# Shaping a minibinder against a BrnT family toxin

The target, a bacterial BrnT family toxin: MLIERLIWDTWNRDHIAQHDVTPEEVEQVISNEYVFFPSYKGRVVVIGLTDTGRALHITLATHGVETYYVVTARVADRKERAYYQKYKDEQQEVSV

The starting design, a helical minibinder of 89 residues: DADRERFESIYERLKDEEARQFMREMWEELESGEGASPEFYYRLPQIVGNSRRTRELLASLPPEQAAVFREFIHFMLDVLERKAEEAAQ

The two are predicted to dock like this:
Amino acid sequence: MLIERLIWDTWNRDHIAQHDVTPEEVEQVISNEYVFFPSYKGRVVVIGLTDTGRALHITLATHGVETYYVVTARVADRKERAYYQKYKDEQQEVSV
Amino acid sequence: DADRERFESIYERLKDEEARQFMREMWEELESGEGASPEFYYRLPQIVGNSRRTRELLASLPPEQAAVFREFIHFMLDVLERKAEEAAQ
Repeated sequence: MLIERLIWDTWNRDHIAQHDVTPEEVEQVISNEYVFFPSYKGRVVVIGLTDTGRALHITLATHGVETYYVVTARVADRKERAYYQKYKDEQQEVSV
Repeated sequence: DADRERFESIYERLKDEEARQFMREMWEELESGEGASPEFYYRLPQIVGNSRRTRELLASLPPEQAAVFREFIHFMLDVLERKAEEAAQ
């Protein structure tokens, strides 16, 4: 998935702060290796690790070319972390 | 068919043989997987969008060729999203 820019406003920063997540942590996840899954209504879920190894579940909405609005973000649960590991391993094991 | 024509248009502009091989492999996977389980439509996007091969190609290509390869990635992800929605109905 190609992400050049995340869109931040007062609303989404305040919203993720309720889940104890910072915009910096979301940007870290996007800069690291992450997995993504399509969601309904053109949204995308991203699961990945911050620089400190904190696993986040992030919901994005398309906002332009390679540009996404951060709808929400929270700590990933155990099943979501298992999905991250499964699909991360598949990214590494693609045959040539 | 509009999807095949778009694929060919991008493919003709791509010069790097490893990138061209990757494009052919992903297109063949898409064609062979039509009507496959929903899991196929979740797995293939990871390979196209986030695999080691994708990241290495983007990092190694000259800027103009990387832009063509990004067009391919966007095209494939759009097609896969549409087909995944159709398969879920």

The site includes the target's strand from V35 to P38, the E33 and Y34 leading into it, M1 and L2 at the N-terminus, E66 in a loop, and a C-terminal helix and tail. Every structure and outcome here is computed, and none has been checked by experiment.

Each variant is built on the running best and compared with it. At first that is the starting design, whose placement on the target is uncertain. Mutations always refer to the binder.

## The binder's helices and the loop at N50

Problem: E25D shortens an acid in helix 2, and H74F replaces a histidine in helix 5. Neither original residue has known contacts. Is the interaction likely to be reinforced?

Solution: No, it is likely undermined. The placement stays uncertain, so no contact explains the result. Both mutations are dropped.

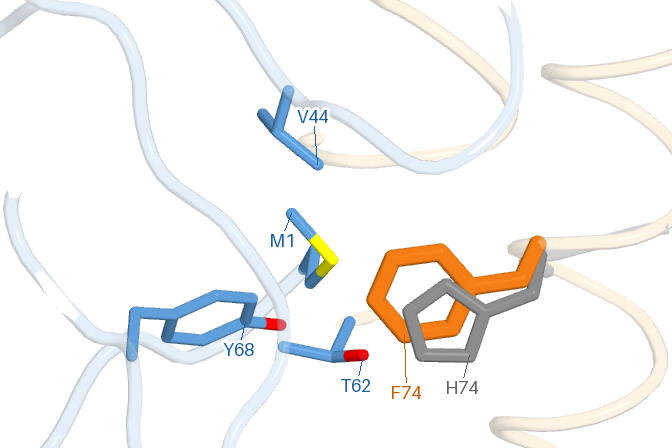
H74F near target M1, V44, T62 and Y68, with the old binder laid onto the new pose, the old side chain gray, the new one orange and target residues blue. The close-ups each come from a single predicted structure, whose polar contacts are dashed; only those that persist from model to model count as bonds in the text.

Problem: R53I removes a charge from helix 4, and H74N puts a small amide in helix 5, again with no established contacts. Does this variant hold the target more tightly?

Solution: Seemingly not; its predicted grip loosens. It also lacks a reliable placement, and the mutations cannot be judged separately.

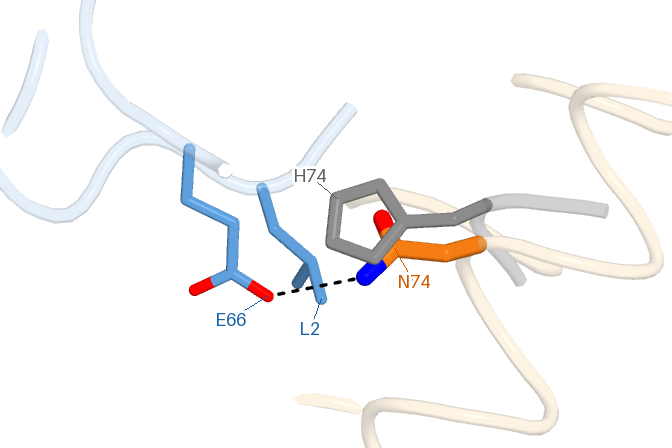
H74N with target L2 and E66.

Problem: P38V replaces the binder's own P38, a helix 3 proline with no known partner. If this variant were made, would it lose grip?

Solution: No, its grip is predicted to tighten, and the binder now settles into a definite position. V38 makes no lasting target contact, so the effect is probably indirect, perhaps through a change in the backbone of helix 3. P38V joins the running best.

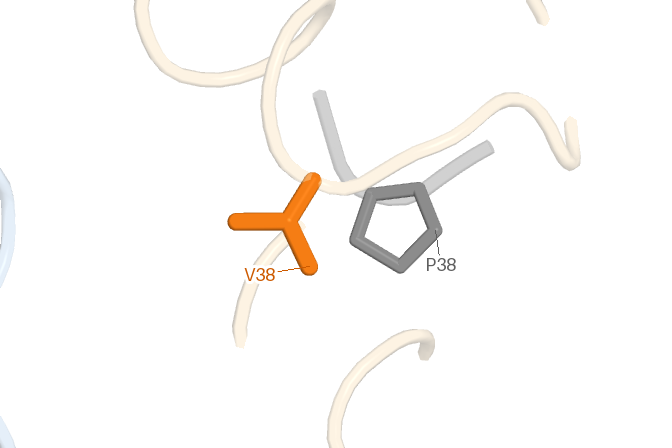
P38V, with no target residue close enough to be drawn.

Problem: The binder's loop residue N50 hydrogen-bonds to the backbone of target M1 and Y34 and lies against Y34, F36 and Q91. What is the expected outcome of N50V?

Solution: Probably greatly diminished binding, and the placement becomes uncertain again. Valine's side chain cannot form hydrogen bonds, which suggests that the amide helps anchor the binder. N50 stays.

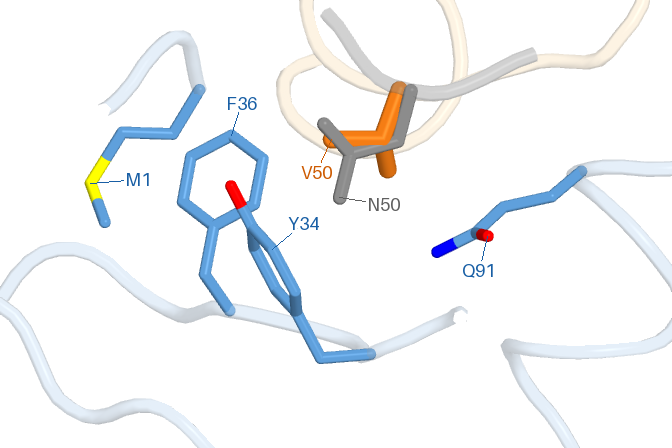
N50V with target M1, Y34, F36 and Q91.

## Helix 3 and helix 5

Problem: The binder's P45, in helix 3, rests on target F36. Does P45M make a weaker binder?

Solution: No, a much stronger one in the prediction. M45 touches both F36 and P38 of the target. A flexible, nonpolar chain plausibly molds itself to these rings, and removing a proline may also relax the helix. The gain comes even though binder N50 loses its bond to M1 and its contacts with F36 and Q91. P45M is carried forward.

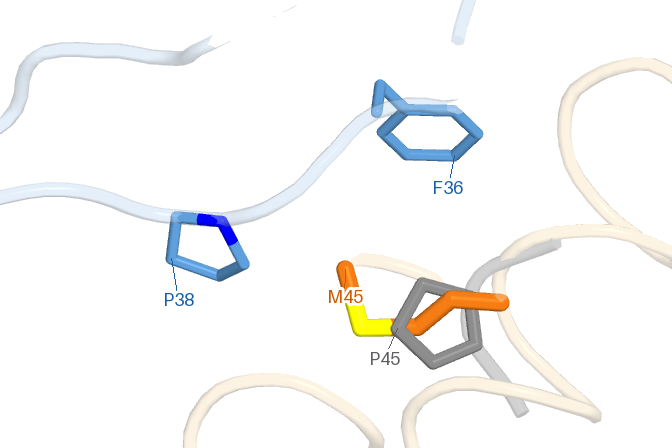
P45M with target F36 and P38.

Problem: With binder M45 lying across target F36 and P38, is the interaction likely to be reinforced by M45I?

Solution: No, it is likely undermined severely. Isoleucine touches the same two residues, so the contacts alone give no explanation. It branches next to the backbone and may fit less comfortably than methionine, which stays.

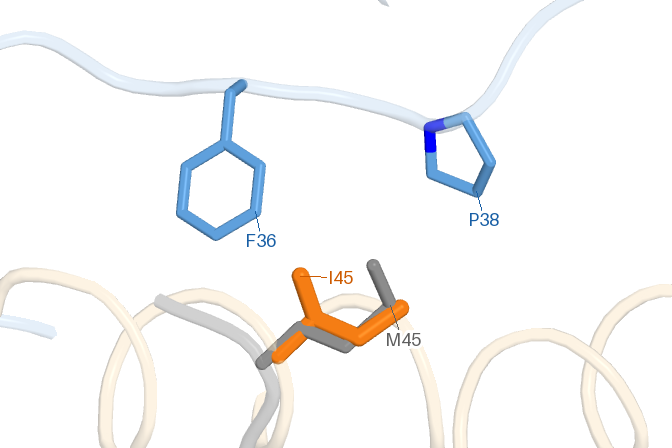
M45I with target F36 and P38.

Problem: The binder's H74 leans on target L2 and E66 and hydrogen-bonds to E66. Does the H74W variant hold on more tightly?

Solution: Seemingly not; its modelled grip loosens sharply. Tryptophan keeps both partners and the hydrogen bond, so the cause is unclear, though its double ring may be too bulky. H74 is retained.

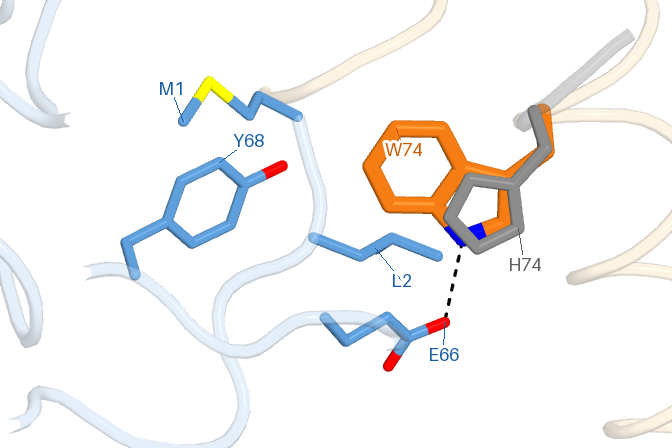
H74W with target M1, L2, E66 and Y68.

Problem: The binder's I47, in helix 3, only grazes target E90 and E93. Would the I47E variant lose grip?

Solution: Yes, its predicted grip loosens greatly. E47 finds no stable partner, and binder Y42, S51 and R53 lose touch with target Y87, Q91 and V94, respectively. An acid beside two glutamates probably repels this end of the target. I47 stays.

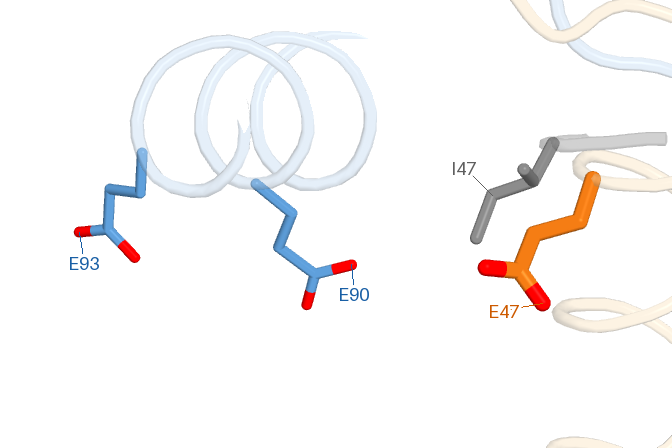
I47E with target E90 and E93.

Problem: The binder's E39, in helix 3, lies against target K86 and forms a salt bridge with it. What is the expected outcome of E39D?

Solution: Probably unchanged binding. The shorter acid keeps the bridge and trades the packing on K86 for a hydrogen bond to target Y87. Either length seems to serve, and the running best keeps E39.

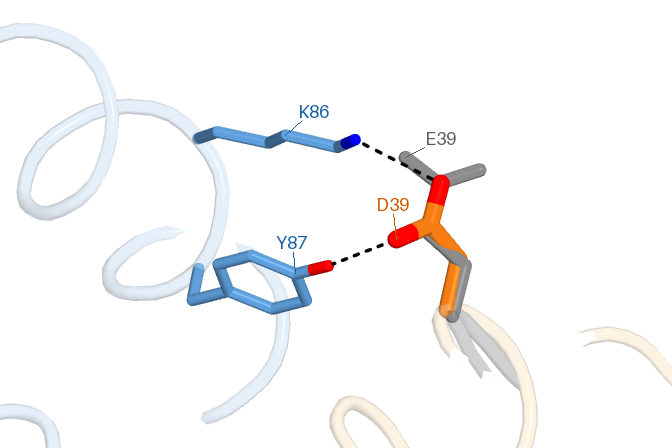
E39D with target K86 and Y87.

Problem: In helix 5, binder R70 and I73 both touch target L2, and R70 forms a salt bridge with E66. Do R70F and I73M together make a weaker binder?

Solution: Yes, a far weaker one by prediction, with no dependable placement. Phenylalanine cannot pair with E66, but methionine may also disturb the fit at L2, so neither can be singled out. Both are dropped.

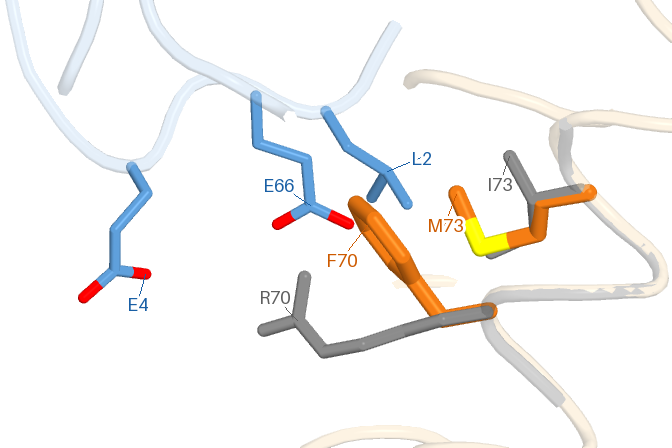
R70F and I73M with target L2, E4 and E66, the variant laid onto the earlier design's pose.

Problem: Binder E25 brushes target V94, while binder Y42, in helix 3, sits against F37, P38 and Y87. Is the interaction likely to be reinforced by E25F with Y42I?

Solution: No, it is likely undermined. F25 reaches target V96, and I42 keeps all of tyrosine's partners. Isoleucine may cover them less well than a flat ring, but either mutation could be responsible, and neither is kept.

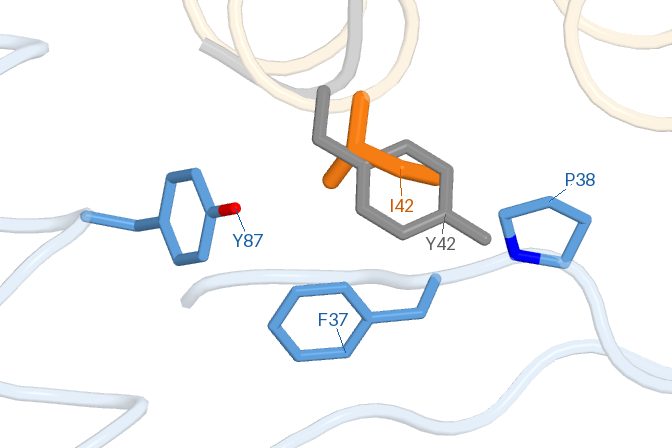
Y42I with target F37, P38 and Y87.

Problem: The binder's I73 has a single target partner, L2. Does the I73F variant hold on more tightly?

Solution: Seemingly not; its predicted grip is much looser. F73 still touches L2, but binder H74 no longer does, and binder R43 and Q46 lose target Y87 and V35, respectively. The larger ring may wedge the surfaces apart. I73 stays.

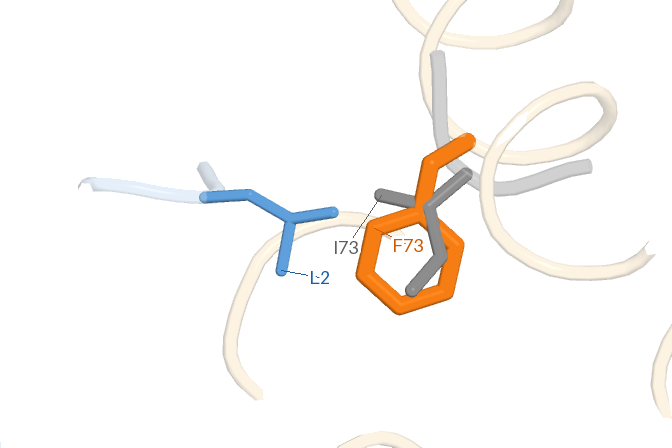
I73F with target L2.

## Around the target's strand and C-terminal end

Problem: The binder's Q46, in helix 3, hydrogen-bonds to the backbone of target F36 and touches V35, F36, Y87 and Q91. Would the Q46N variant lose grip?

Solution: No, its grip is expected to tighten. N46 keeps the hydrogen bond and every partner but Y87. Binder Y42 also leaves Y87, while binder E25 gains V96. A shorter amide may make the same bond with less crowding. Q46N enters the running best.

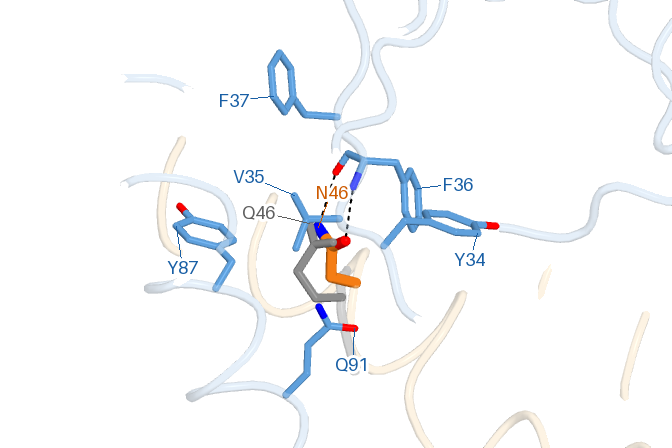
Q46N with target Y34, V35, F36, F37, Y87 and Q91.

Problem: Binder N46 bonds to the target's F36 backbone and touches V35, F36 and Q91. Binder R55, in helix 4, lies against E33 in a salt bridge. What is the expected outcome of N46V with R55Y?

Solution: Probably greatly diminished binding. V46 touches V35, F36 and Y87 but cannot make the hydrogen bond, and Y55 has no lasting partner. Binder E39 also loses target Y87, and binder L77 loses M1. Two polar links vanish together, so their shares are unknown. Both mutations are dropped.

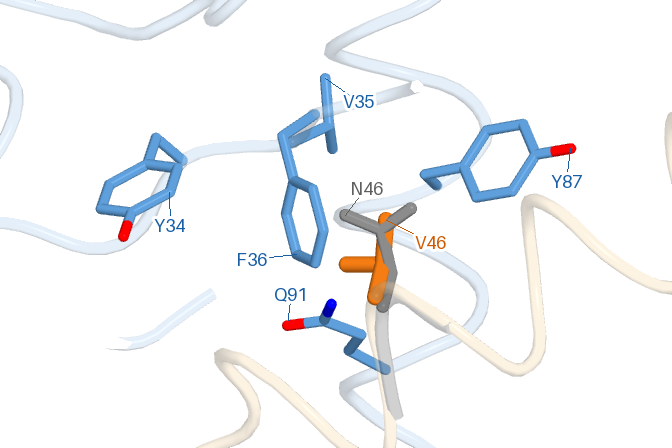
N46V with target Y34, V35, F36, Y87 and Q91.

Problem: The binder's E25 now rests on V96 at the target's tip. Does E25Q make a weaker binder?

Solution: No, predicted binding is about the same. Q25 keeps V96 and adds a hydrogen bond to the backbone of S95, while binder E39 loses its bridge to K86 and its packing on Y87. These shifts may cancel. E25 stays.

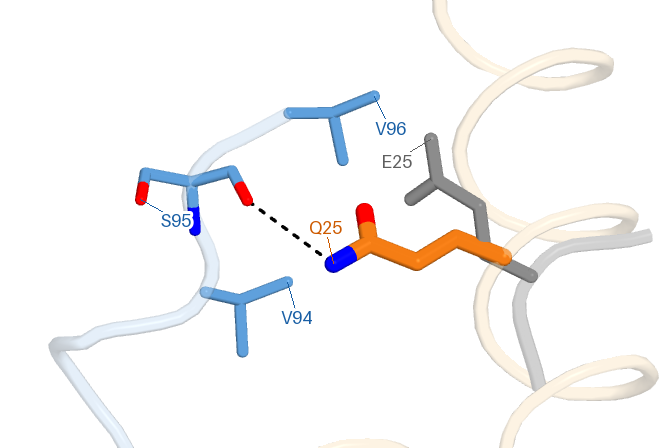
E25Q with target V94, S95 and V96.

Problem: Binder E29, in helix 2, has no regular target partner, and binder E81, in helix 5, touches target P38. Is the interaction likely to be reinforced by E29R with E81K?

Solution: Yes, likely reinforced. R29 only skims target V94 and S95, and K81 scarcely reaches P38. Elsewhere, binder I47 gains Q91, the backbone of binder R52 hydrogen-bonds to Q92, and binder E25 leaves V96. Swapping two acids for bases may suit the target's acidic surface, though neither mutation can be credited alone. Both are carried forward.

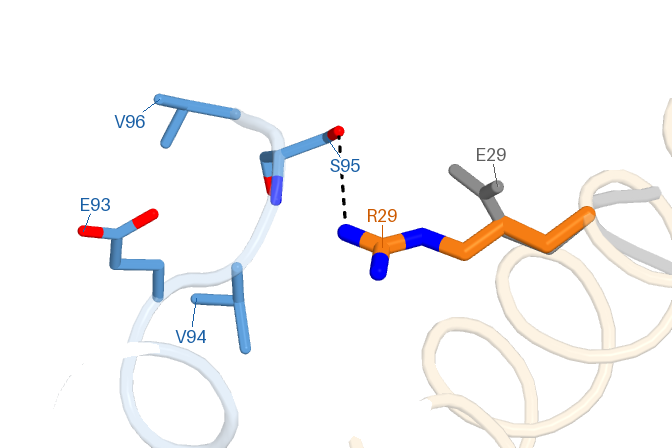
E29R with target E93, V94, S95 and V96.

Problem: Binder I73 still rests on target L2. Does the I73V variant hold on more tightly?

Solution: Seemingly not; its predicted grip stays similar. Valine still reaches L2. The position appears to tolerate a smaller aliphatic side chain much better than an aromatic ring. The running best keeps I73.

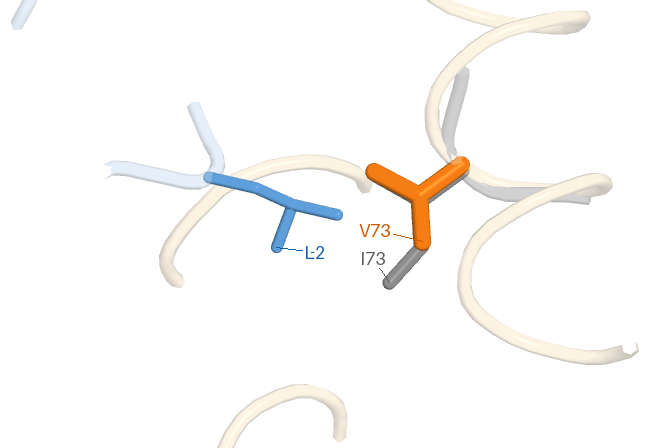
I73V with target L2.

Problem: Binder N46 now touches target F36 and Q91 and still bonds to the F36 backbone. Would the N46Q variant lose grip?

Solution: Yes, its grip is predicted to loosen. Q46 keeps the bond and trades Q91 for V35 and Y87. Binder Y42 regains Y87, binder R29 forms a salt bridge with E93, and binder I47 moves from Q91 to E93. Meanwhile, binder E39 loses a hydrogen bond to Y87, and binder R52 its bridge to E33. The longer amide seems to shift the surrounding fit unfavorably, so N46 stays.

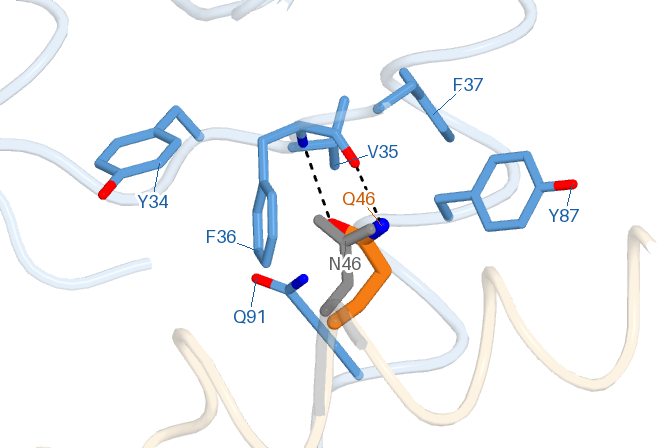
N46Q with target Y34, V35, F36, F37, Y87 and Q91.

Problem: Binder R55 forms a salt bridge with target E33. What is the expected outcome of R55L?

Solution: Probably unchanged binding, although L55 makes no lasting contact. The bridge appears dispensable, perhaps because binder R52 also pairs with E33 in the running best. This hints that N46V drove the earlier loss with R55Y, though tyrosine may behave differently from leucine. R55 stays.

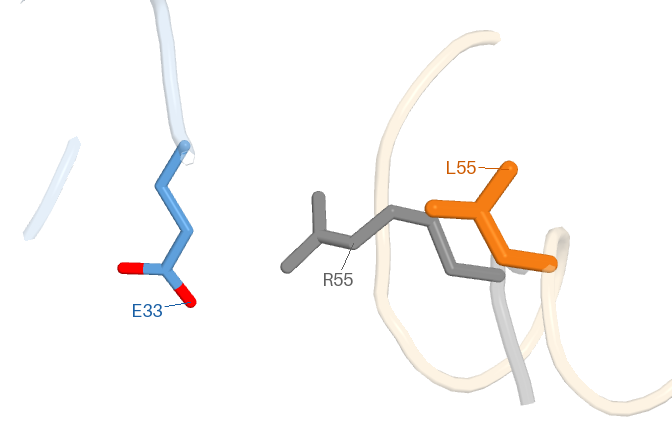
R55L with target E33.

## What the target wants

The overall best carries E29R, P38V, P45M, Q46N and E81K. It has a well-defined modelled interface and is predicted to bind far better than the starting design.

Its sequence: DADRERFESIYERLKDEEARQFMREMWERLESGEGASVEFYYRLMNIVGNSRRTRELLASLPPEQAAVFREFIHFMLDVLKRKAEEAAQ

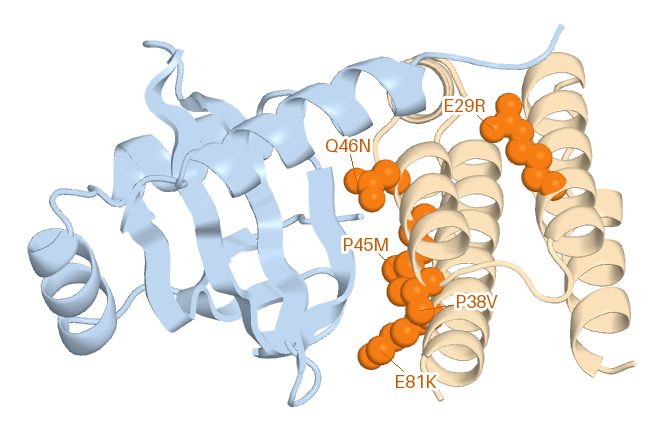
The whole final complex, with the target pale blue, the binder pale orange and side chains that differ from the start as orange spheres.

At the target's strand, the predictions favor a flexible methionine at binder position 45 over F36 and P38, and asparagines at 46 and 50 bonding to the backbone of F36 and Y34. Binder Y42 covers F37 and P38, though it is never varied alone. Just outside the interface, valine is preferred to proline at binder position 38.

At the target's N-terminus, they favor isoleucine or valine at binder position 73 against L2, and keeping R70 and H74, which touch L2 and pair with E66. Binder G49 and L77 meet M1, and binder R43 bridges to E90, but these positions are untested. Toward the target's acidic C-terminal end, nonpolar I47 is preferred to glutamate. Basic residues at binder positions 29 and 81 help as a pair, while positions 25, 39 and 55 each tolerate a substitution.

The predictions warn against an acid at binder position 47, bulky rings at 73 or 74, proline or isoleucine at 45, a longer amide at 46, and the loss of the amide that bonds to the target's backbone from 50, and probably from 46 too.